# Reshaping a minibinder against the copper chaperone PCu(A)C

This site on PCu(A)C, a copper chaperone from Alphaproteobacteria, poses a mixed chemical problem. Its strands expose alanines and methionines, which offer nonpolar surface, while arginines and lysines nearby need water or polar partners. A binder has to cover the former without stranding the latter.

Target sequence: MSFKSLCAATAATLALTTAAFADSQIMVHDAYARSANPKAGAAFMHIMNHGDEADRLVAVKSDVSARTELHTHKEDANGVMKMMEVKEGFEIPAGGMHMLKRGGDHVMFMGLNAPFEDGATVPVTLVFEKAGEVVIDVAVDQKRKPKHGGAHGGHDHSGHDHSNHGDH

Starting binder: MTREEAIAFLKKLRALIATKTDEEVYDIATEETRAFQAKYPDSISEPIALEVFFFISLGRLTRRNLRRLLDAAIREAEA

The two are predicted to dock like this:
Amino acid sequence: MSFKSLCAATAATLALTTAAFADSQIMVHDAYARSANPKAGAAFMHIMNHGDEADRLVAVKSDVSARTELHTHKEDANGVMKMMEVKEGFEIPAGGMHMLKRGGDHVMFMGLNAPFEDGATVPVTLVFEKAGEVVIDVAVDQKRKPKHGGAHGGHDHSGHDHSNHGDH
Amino acid sequence: MTREEAIAFLKKLRALIATKTDEEVYDIATEETRAFQAKYPDSISEPIALEVFFFISLGRLTRRNLRRLLDAAIREAEA
């Protein structure tokens, strides 16, 4: 929940509401970046929304690339998996989370100014409808394999080959 | 790099992963792609293989998913 917008509330109600909602609403965990090639890369992360209202990640910015976009993977008419921009962004449910992960939704860096070096830090600005701008530092980890969540991801929302997220 | 070299890479990779586990496919596909791009720096923008390289780097990399993509990419490249 973006409580920066609650500064417009009435003074008495604002004092109580501010105390209850002044804590962070959006938290980002387990962020890492990797290269696709010397000119392109991606970032993955878990986005938690501790607020009582849904929010939406609608844009992403970074000075490390000519374009920084929100993408997902989608199968085209020829059966070729392609990355596609998701212009509407991603909802982060109230009290819930949204995962940016390999094979799913992700931050895409296109036209990198310099290749990602393992261990470097990539500043990324996440733009939420309610929370506003959240700046994170994303570590480049070129050797990271999918974590147990990714390794066990066959059991979560992306594990079935029969869904719109599966291959065929 | 020639179109023929790109197609040969895709076919080599398809053969290498044919009987491998998903974990082995991850290691093989990552290493073979890195080696190929080092040998052919211009391959990073070559349309024949570009989506395959993005998938290997960023996608949910299983043998089944990669084989399907390789089959489609080879079919398109030879059309």
């Amino acid at each position: 929940m973006s409580f920066k917008s609650l500064c417009a509330a009435t003074a008495a109600t604002l004092a109580l509401t501010t105390a209850a909602f002044a804590d962070s609403q959006i938290m980002v965990h387990d962020a890492y970046a990797r290269s696709a090639n010397p000119k392109a890369g991606a970032a993955f992360m878990h986005i938690m929304n501790h607020g009582d209202e849904a929010d939406r990640l609608v844009a992403v910015k970074s000075d490390v690339s000519a374009r920084t976009e929100l993408h997902t993977h989608k199968e085209d008419a020829n059966g070729v998996m392609k990355m596609m921009e998701v212009k509407e962004g991603f909802e982060i449910p109230a009290g819930g989370m949204h995962m940016l992960k390999r094979g799913g939704d992700h931050v895409m860096f296109m036209g990198l100014n310099a290749p990602f070096e393992d261990g470097a830090t990539v500043p990324v600005t996440l733009v939420f409808e309610k929370a506003g701008e959240v700046v994170i530092d994303v570590a480049v980890d070129q050797k990271r394999k999918p974590k147990h969540g990714g390794a066990h991801g066959g059991h979560d929302h992306s594990g079935h080959d029969h869904s719109n997220h599966g291959d065929h | 790099m020639t179109r023929e070299e790109a197609i040969a890479f895709l076919k080599k990779l398809r053969a290498l992963i044919a009987t491998k586990t998903d974990e082995e496919v991850y290691d093989i596909a990552t290493e073979e792609t890195r080696a190929f791009q080092a040998k052919y720096p211009d391959s990073i923008s070559e349309p024949i293989a570009l989506e395959v390289f993005f998938f290997i780097s960023l996608g949910r990399l299983t043998r089944r998913n990669l084989r399907r993509l390789l089959d489609a990419a080879i079919r398109e490249a030879e059309a």

Every structure and outcome here was computed, and none rests on a binding measurement.

At the start, the binder's helix 4 laid F54, F55 and L58 against the nonpolar patch, flanked by salt bridges from helices 2 and 5. Below, target residues are always called out as such, and all others belong to the binder.

## 1. R60S + E76F

R60S + E76F ranked level with the start, which remained the running best. Loop position 60 only grazed target R102 and G103 with either side chain, and F76 on helix 5 merely brushed target N78.

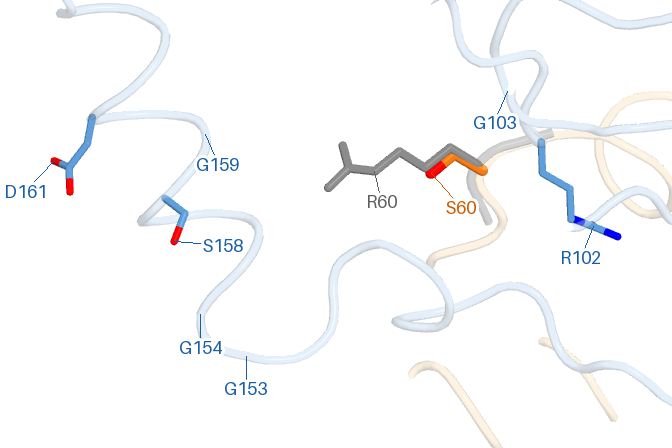
R60S near target R102 and G103, with the old side chain gray, the new one orange and target residues blue. Dashes in these pictures mark polar contacts in a single prediction; the discussion ignores those that don't recur across predictions.

## 2. G59Q + R68I

G59Q + R68I ranked worse. The loop backbone at G59 had hydrogen-bonded to target R102, and R68 on helix 5 had formed a salt bridge with target E75. The variant could not be placed reliably, so a strained loop and the lost charge are both only possible causes.

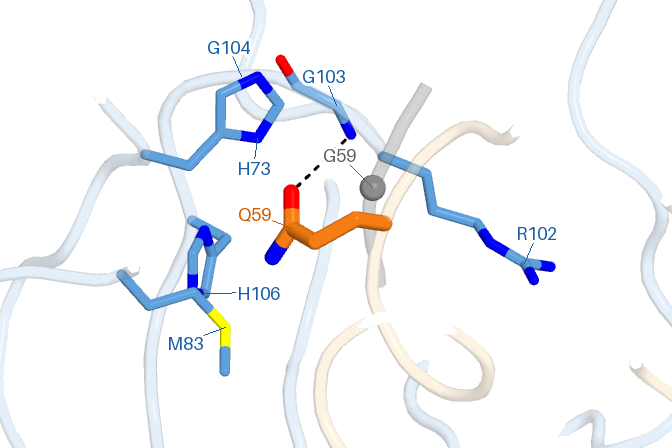
G59Q near target R102, G103 and G104.

## 3. L58W + R68Y

L58W + R68Y came out behind in the prediction. L58 had nestled against target A36, A42, M83 and M108. Tryptophan may have been too bulky there, and tyrosine lacks arginine's charge, but no dependable pose emerged to check either idea.

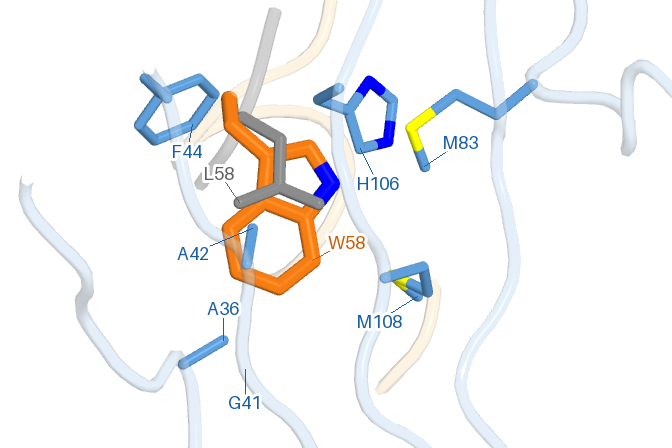
L58W among target A36, A42, M83 and M108.

## 4. I44V + L58Q

I44V + L58Q was expected to hurt, and its docking was uncertain. Valine shortened a helix 3 side chain that had touched target N37 and P38. Glutamine brought an amide to a nonpolar contact, where shedding water was plausibly costly.

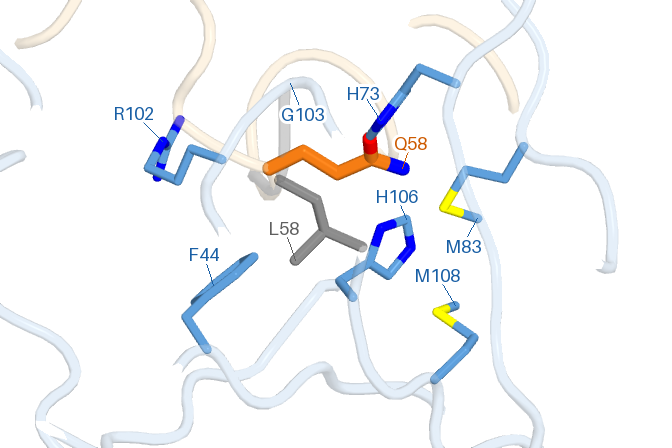
L58Q, laid onto the earlier design's pose, near target F44, M83 and M108.

## 5. F54L + S57M

F54L + S57M ranked far better and became the running best. L54 kept target M83 and M108 but let go of target A36 and A40. M57 gave up serine's hydrogen bond to the backbone of target A36, yet still packed there and kept its own backbone bonds to target R34 and R102.

Nearby, F55 reached target H73, while L58 gained target G41 and lost target M83 and G103. A smaller residue at 54 and a greasier one at 57 may have seated helix 4 better, though neither swap can be credited alone.

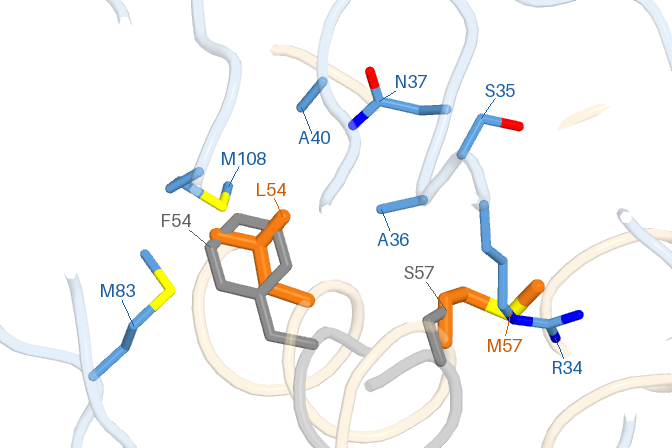
F54L + S57M beside target R34, A36, M83 and M108.

## 6. Y26D + E46D

Y26D + E46D came out ahead in the prediction, and both swaps were carried forward. On helix 2, tyrosine had rested against target K145 and P146. Aspartate kept the proline contact and formed a salt bridge with target R102, while E51 gained one with target K82. Charge pairing is a plausible reason, although loop residue 46, without a lasting contact, may also have contributed.

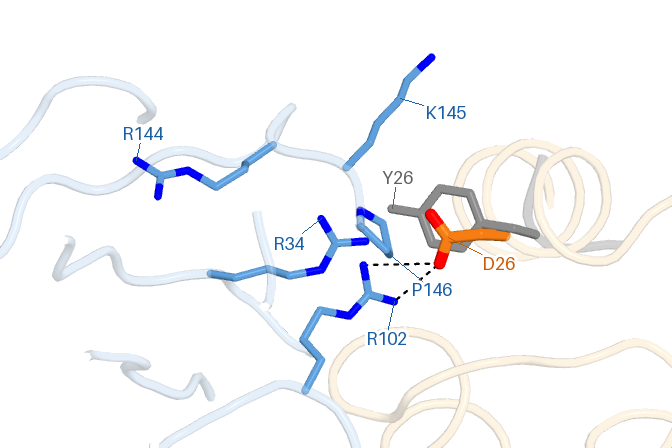
Y26D near target R102, K145 and P146.

## 7. F55I + M57E

F55I + M57E was predicted to be severely damaging and yielded no trustworthy pose. F55 had leaned on target H73 and M81, and M57 on target A36. Burying a carboxylate beside alanine was probably unfavorable, and branched isoleucine may have fitted the helix poorly.

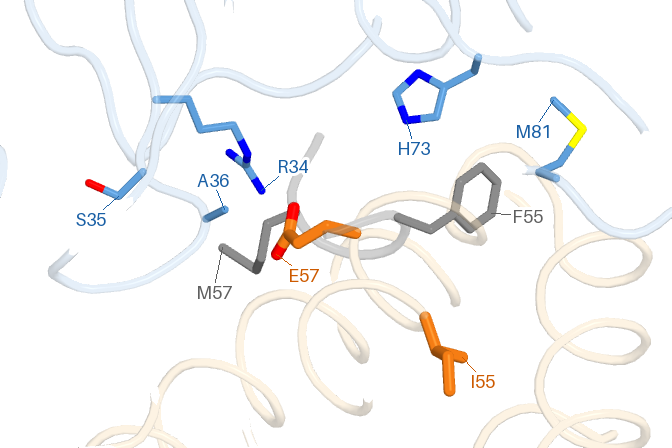
F55I + M57E, laid onto the earlier design's pose, near target A36, H73 and M81.

## 8. D26Y + L61P

D26Y + L61P ranked better and took over as the running best. The restored tyrosine replaced the salt bridge to target R102 with a hydrogen bond and lay against target K145 and P146. L58 added contacts with target R34 and S35.

Position 61 made no steady contact before or after. Proline restricts the backbone and may have steadied the loop after helix 4, but its effect was not isolated.

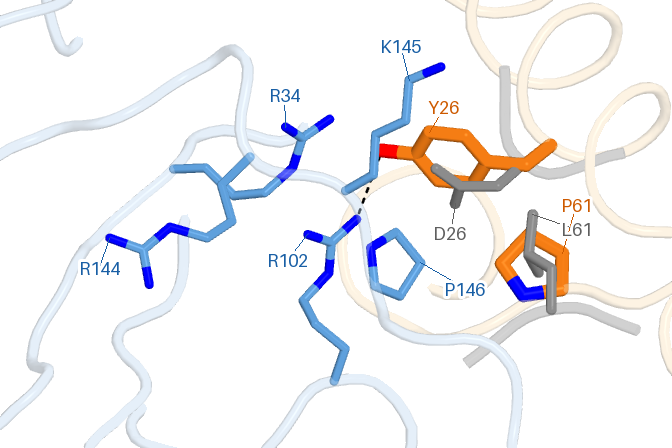
D26Y + L61P, with target R102, K145 and P146.

## 9. Y26D + L54T

Y26D + L54T was predicted to be tolerated, without displacing the running best. D26 traded tyrosine's packing for a salt bridge with target R102, and T54 held target M83 but lost target M108. Either both effects were small or they cancelled.

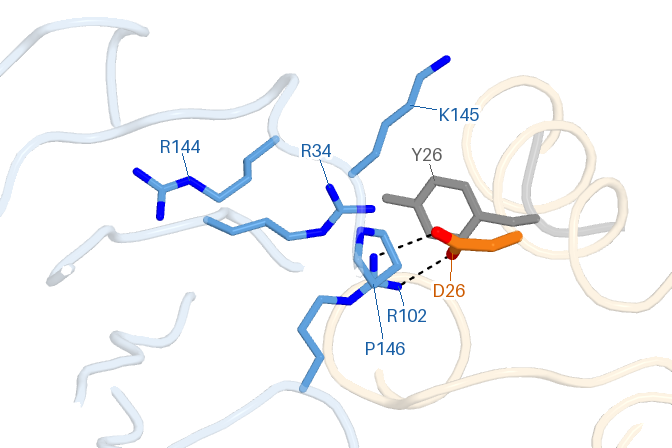
Y26D beside target R34, R102 and P146.

## 10. Y26E + R60D

Y26E + R60D left the ranking about unchanged and was not kept. E26 paired with target R102. R60 had stretched along target R102, P146 and H148 and bonded to the backbone of target K147, whereas D60 touched target P146 and bonded to target H148. Both acids found partners, perhaps offsetting the lost packing.

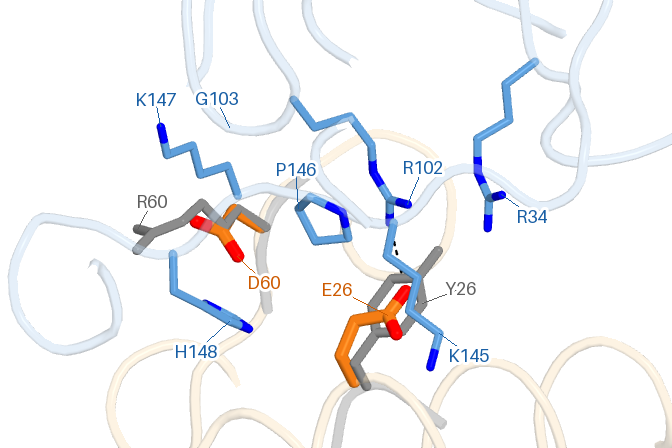
Y26E + R60D near target R102, P146 and H148.

## 11. F55N + M57L

F55N + M57L came out even, so the running best stood. Asparagine replaced the ring's packing on target H73 and M81 with a hydrogen bond to that histidine. Leucine covered target A36 as methionine had, suggesting that either nonpolar side chain could serve.

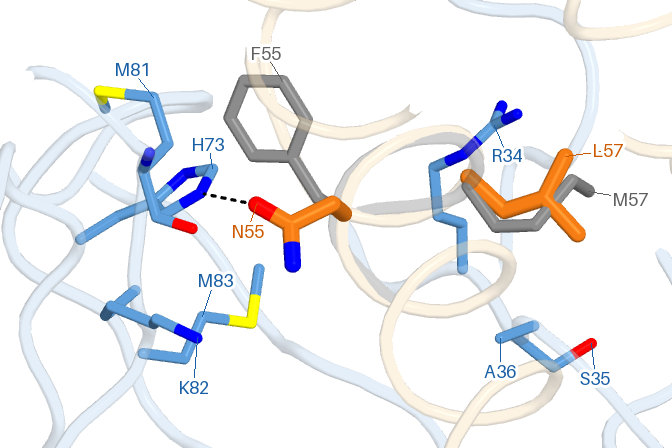
F55N + M57L beside target A36, H73 and M81.

## 12. F55Q + R60Y

F55Q + R60Y was expected neither to help nor to hurt, and was set aside. Q55 stayed against target M81, hydrogen-bonding to its backbone and to target H73. Y60 covered the same residues as arginine and bonded to target H148. Elsewhere, R68 lost its salt bridge, so the new bonds came with a possible cost.

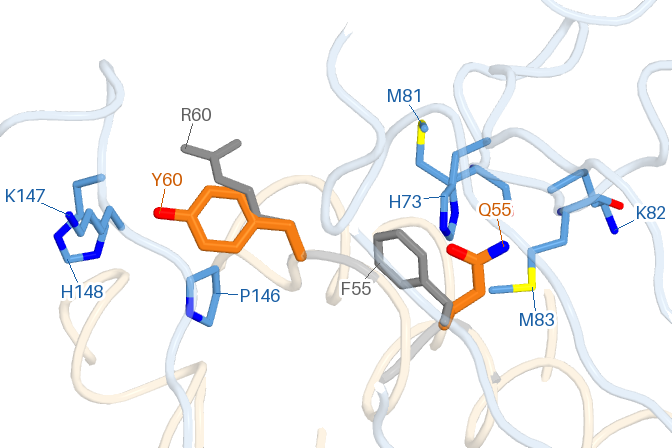
F55Q + R60Y near target H73, M81, P146 and H148.

## 13. E23D + L54A

With E23D + L54A, the design ranked worse. Position 23 on helix 2 went from no lasting contact to skimming target H148. A54 retained target M83 but not target M108. Threonine had lost that contact too without a net penalty, so the contacts do not fully explain the result. Alanine may simply have filled too little space.

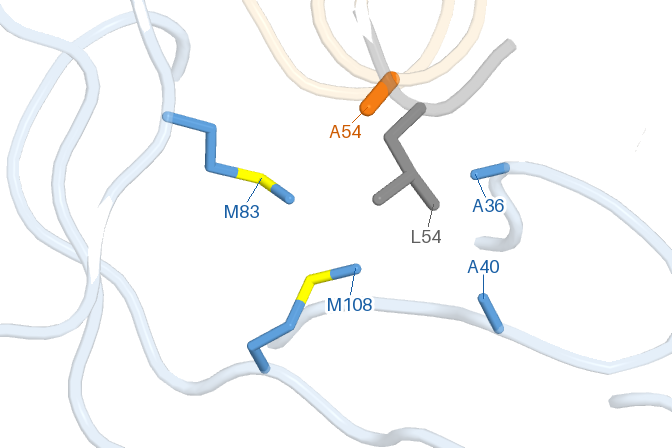
L54A near target A36, A40, M83 and M108.

## 14. M57L + R60Q

M57L + R60Q ranked alongside the running best without replacing it. L57 preserved the packing on target A36 and the backbone bonds to target R34 and R102. Q60 released target K147 and H148, suggesting that those contacts were dispensable.

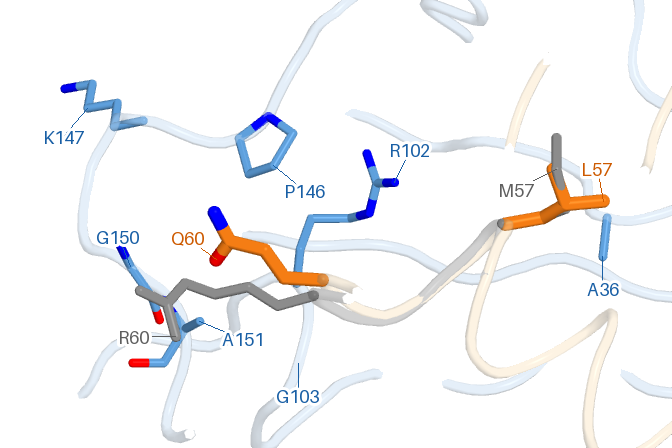
M57L + R60Q near target A36, R102 and P146, with the old binder laid onto the new pose.

## 15. R60D + R68H

R60D + R68H was predicted to be neutral and was not retained. D60 again bonded to target H148. H68 gave up the salt bridge with target E75 but hydrogen-bonded to the backbone of target G79, which may have compensated.

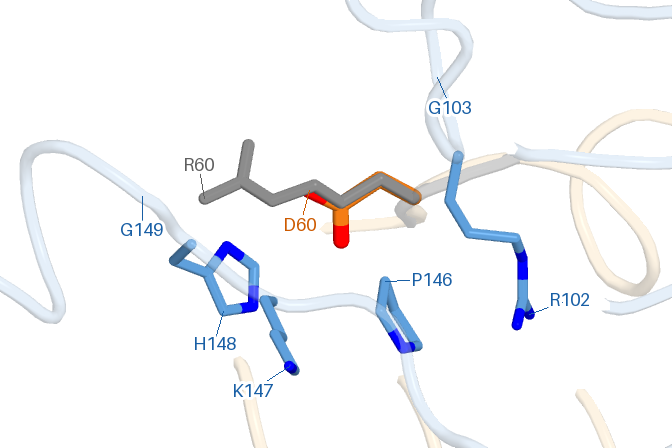
R60D beside target R102, P146 and H148.

## 16. M57L + A72E

M57L + A72E made little predicted difference, leaving the running best in place. L57 still covered target A36. On helix 5, E72 kept alanine's contact with target V80 and formed a salt bridge with target K82, but repulsion from nearby target D76 may have cancelled any benefit.

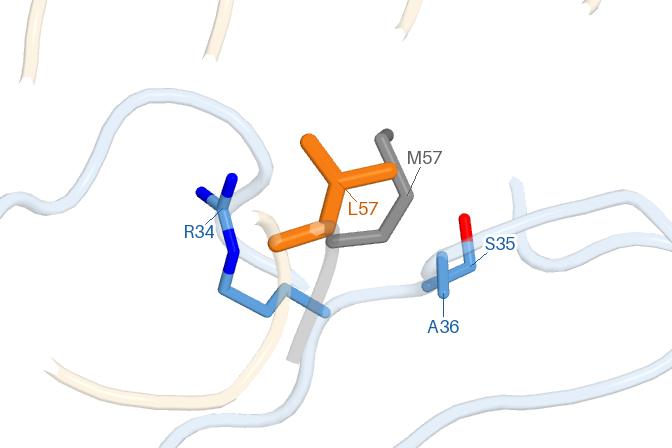
M57L beside target R34, S35 and A36.

## 17. F55A + L58R

F55A + L58R fell far behind in the prediction, with no reliable placement. L58 had been surrounded by target R34, S35, A36, G41, A42 and M108, a snug setting probably ill suited to a long, charged side chain. Alanine also removed the ring that had covered target H73 and M81.

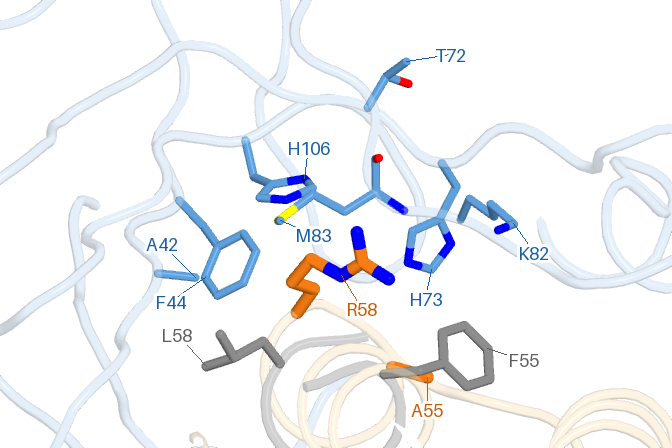
F55A + L58R near target A42, F44, H73 and M83.

## 18. I44P + R60D

I44P + R60D ranked about the same and was not adopted. Proline lost isoleucine's packing on target N37 and K39, while binder Q37 gained a hydrogen bond to target N37. D60 once more bonded to target H148. The helix 3 contact thus appeared replaceable.

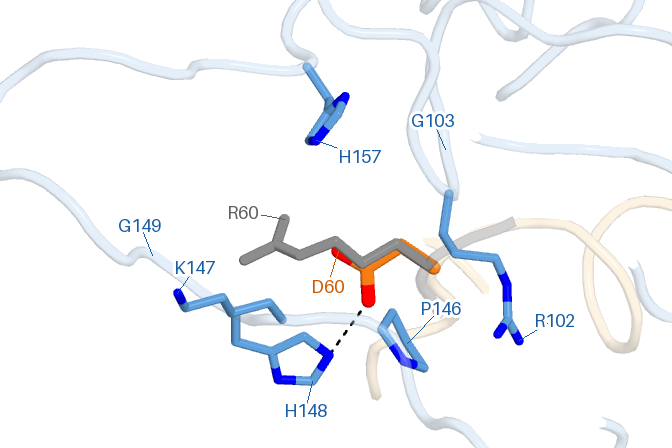
R60D near target R102, P146, K147 and H148.

## What this target wants from a binder

The best design overall came from round 8 and ranked far better than the start. It carried E46D + F54L + S57M + L61P, with tyrosine back at 26.

Final binder: MTREEAIAFLKKLRALIATKTDEEVYDIATEETRAFQAKYPDSISDPIALEVFLFIMLGRPTRRNLRRLLDAAIREAEA

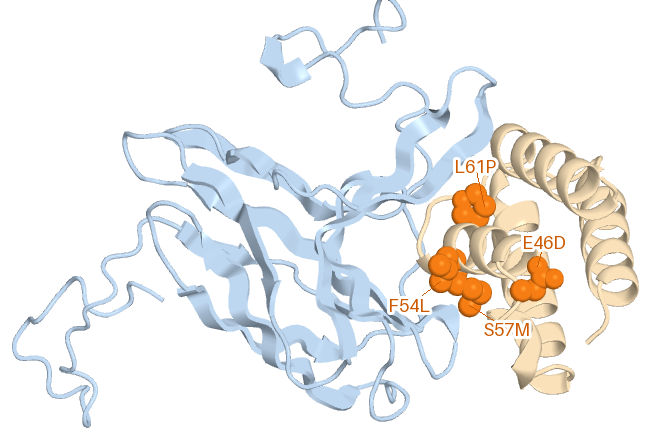
The final complex, with the target pale blue, the binder pale orange and side chains that differ from the start as orange spheres.

The predictions favor an interface carried by helix 4: a medium-sized side chain at 54 against target M83 and M108, methionine or leucine at 57 over target A36, and leucine at 58. The backbone from 57 to 59 should stay available to target R102. Position 55 can meet target H73 with either phenylalanine or a hydrogen-bonding amide.

The rim is modelled as more forgiving. Position 26 suits tyrosine or an acid facing target R102, 60 accepts varied polar side chains, and 68 takes arginine or histidine. Proline at 61 may help indirectly.

The predictions argue against bulky, polar or charged replacements for L58, glutamate at 57, alanine at 54 and glutamine in place of G59, although each warning rests on swaps made in pairs.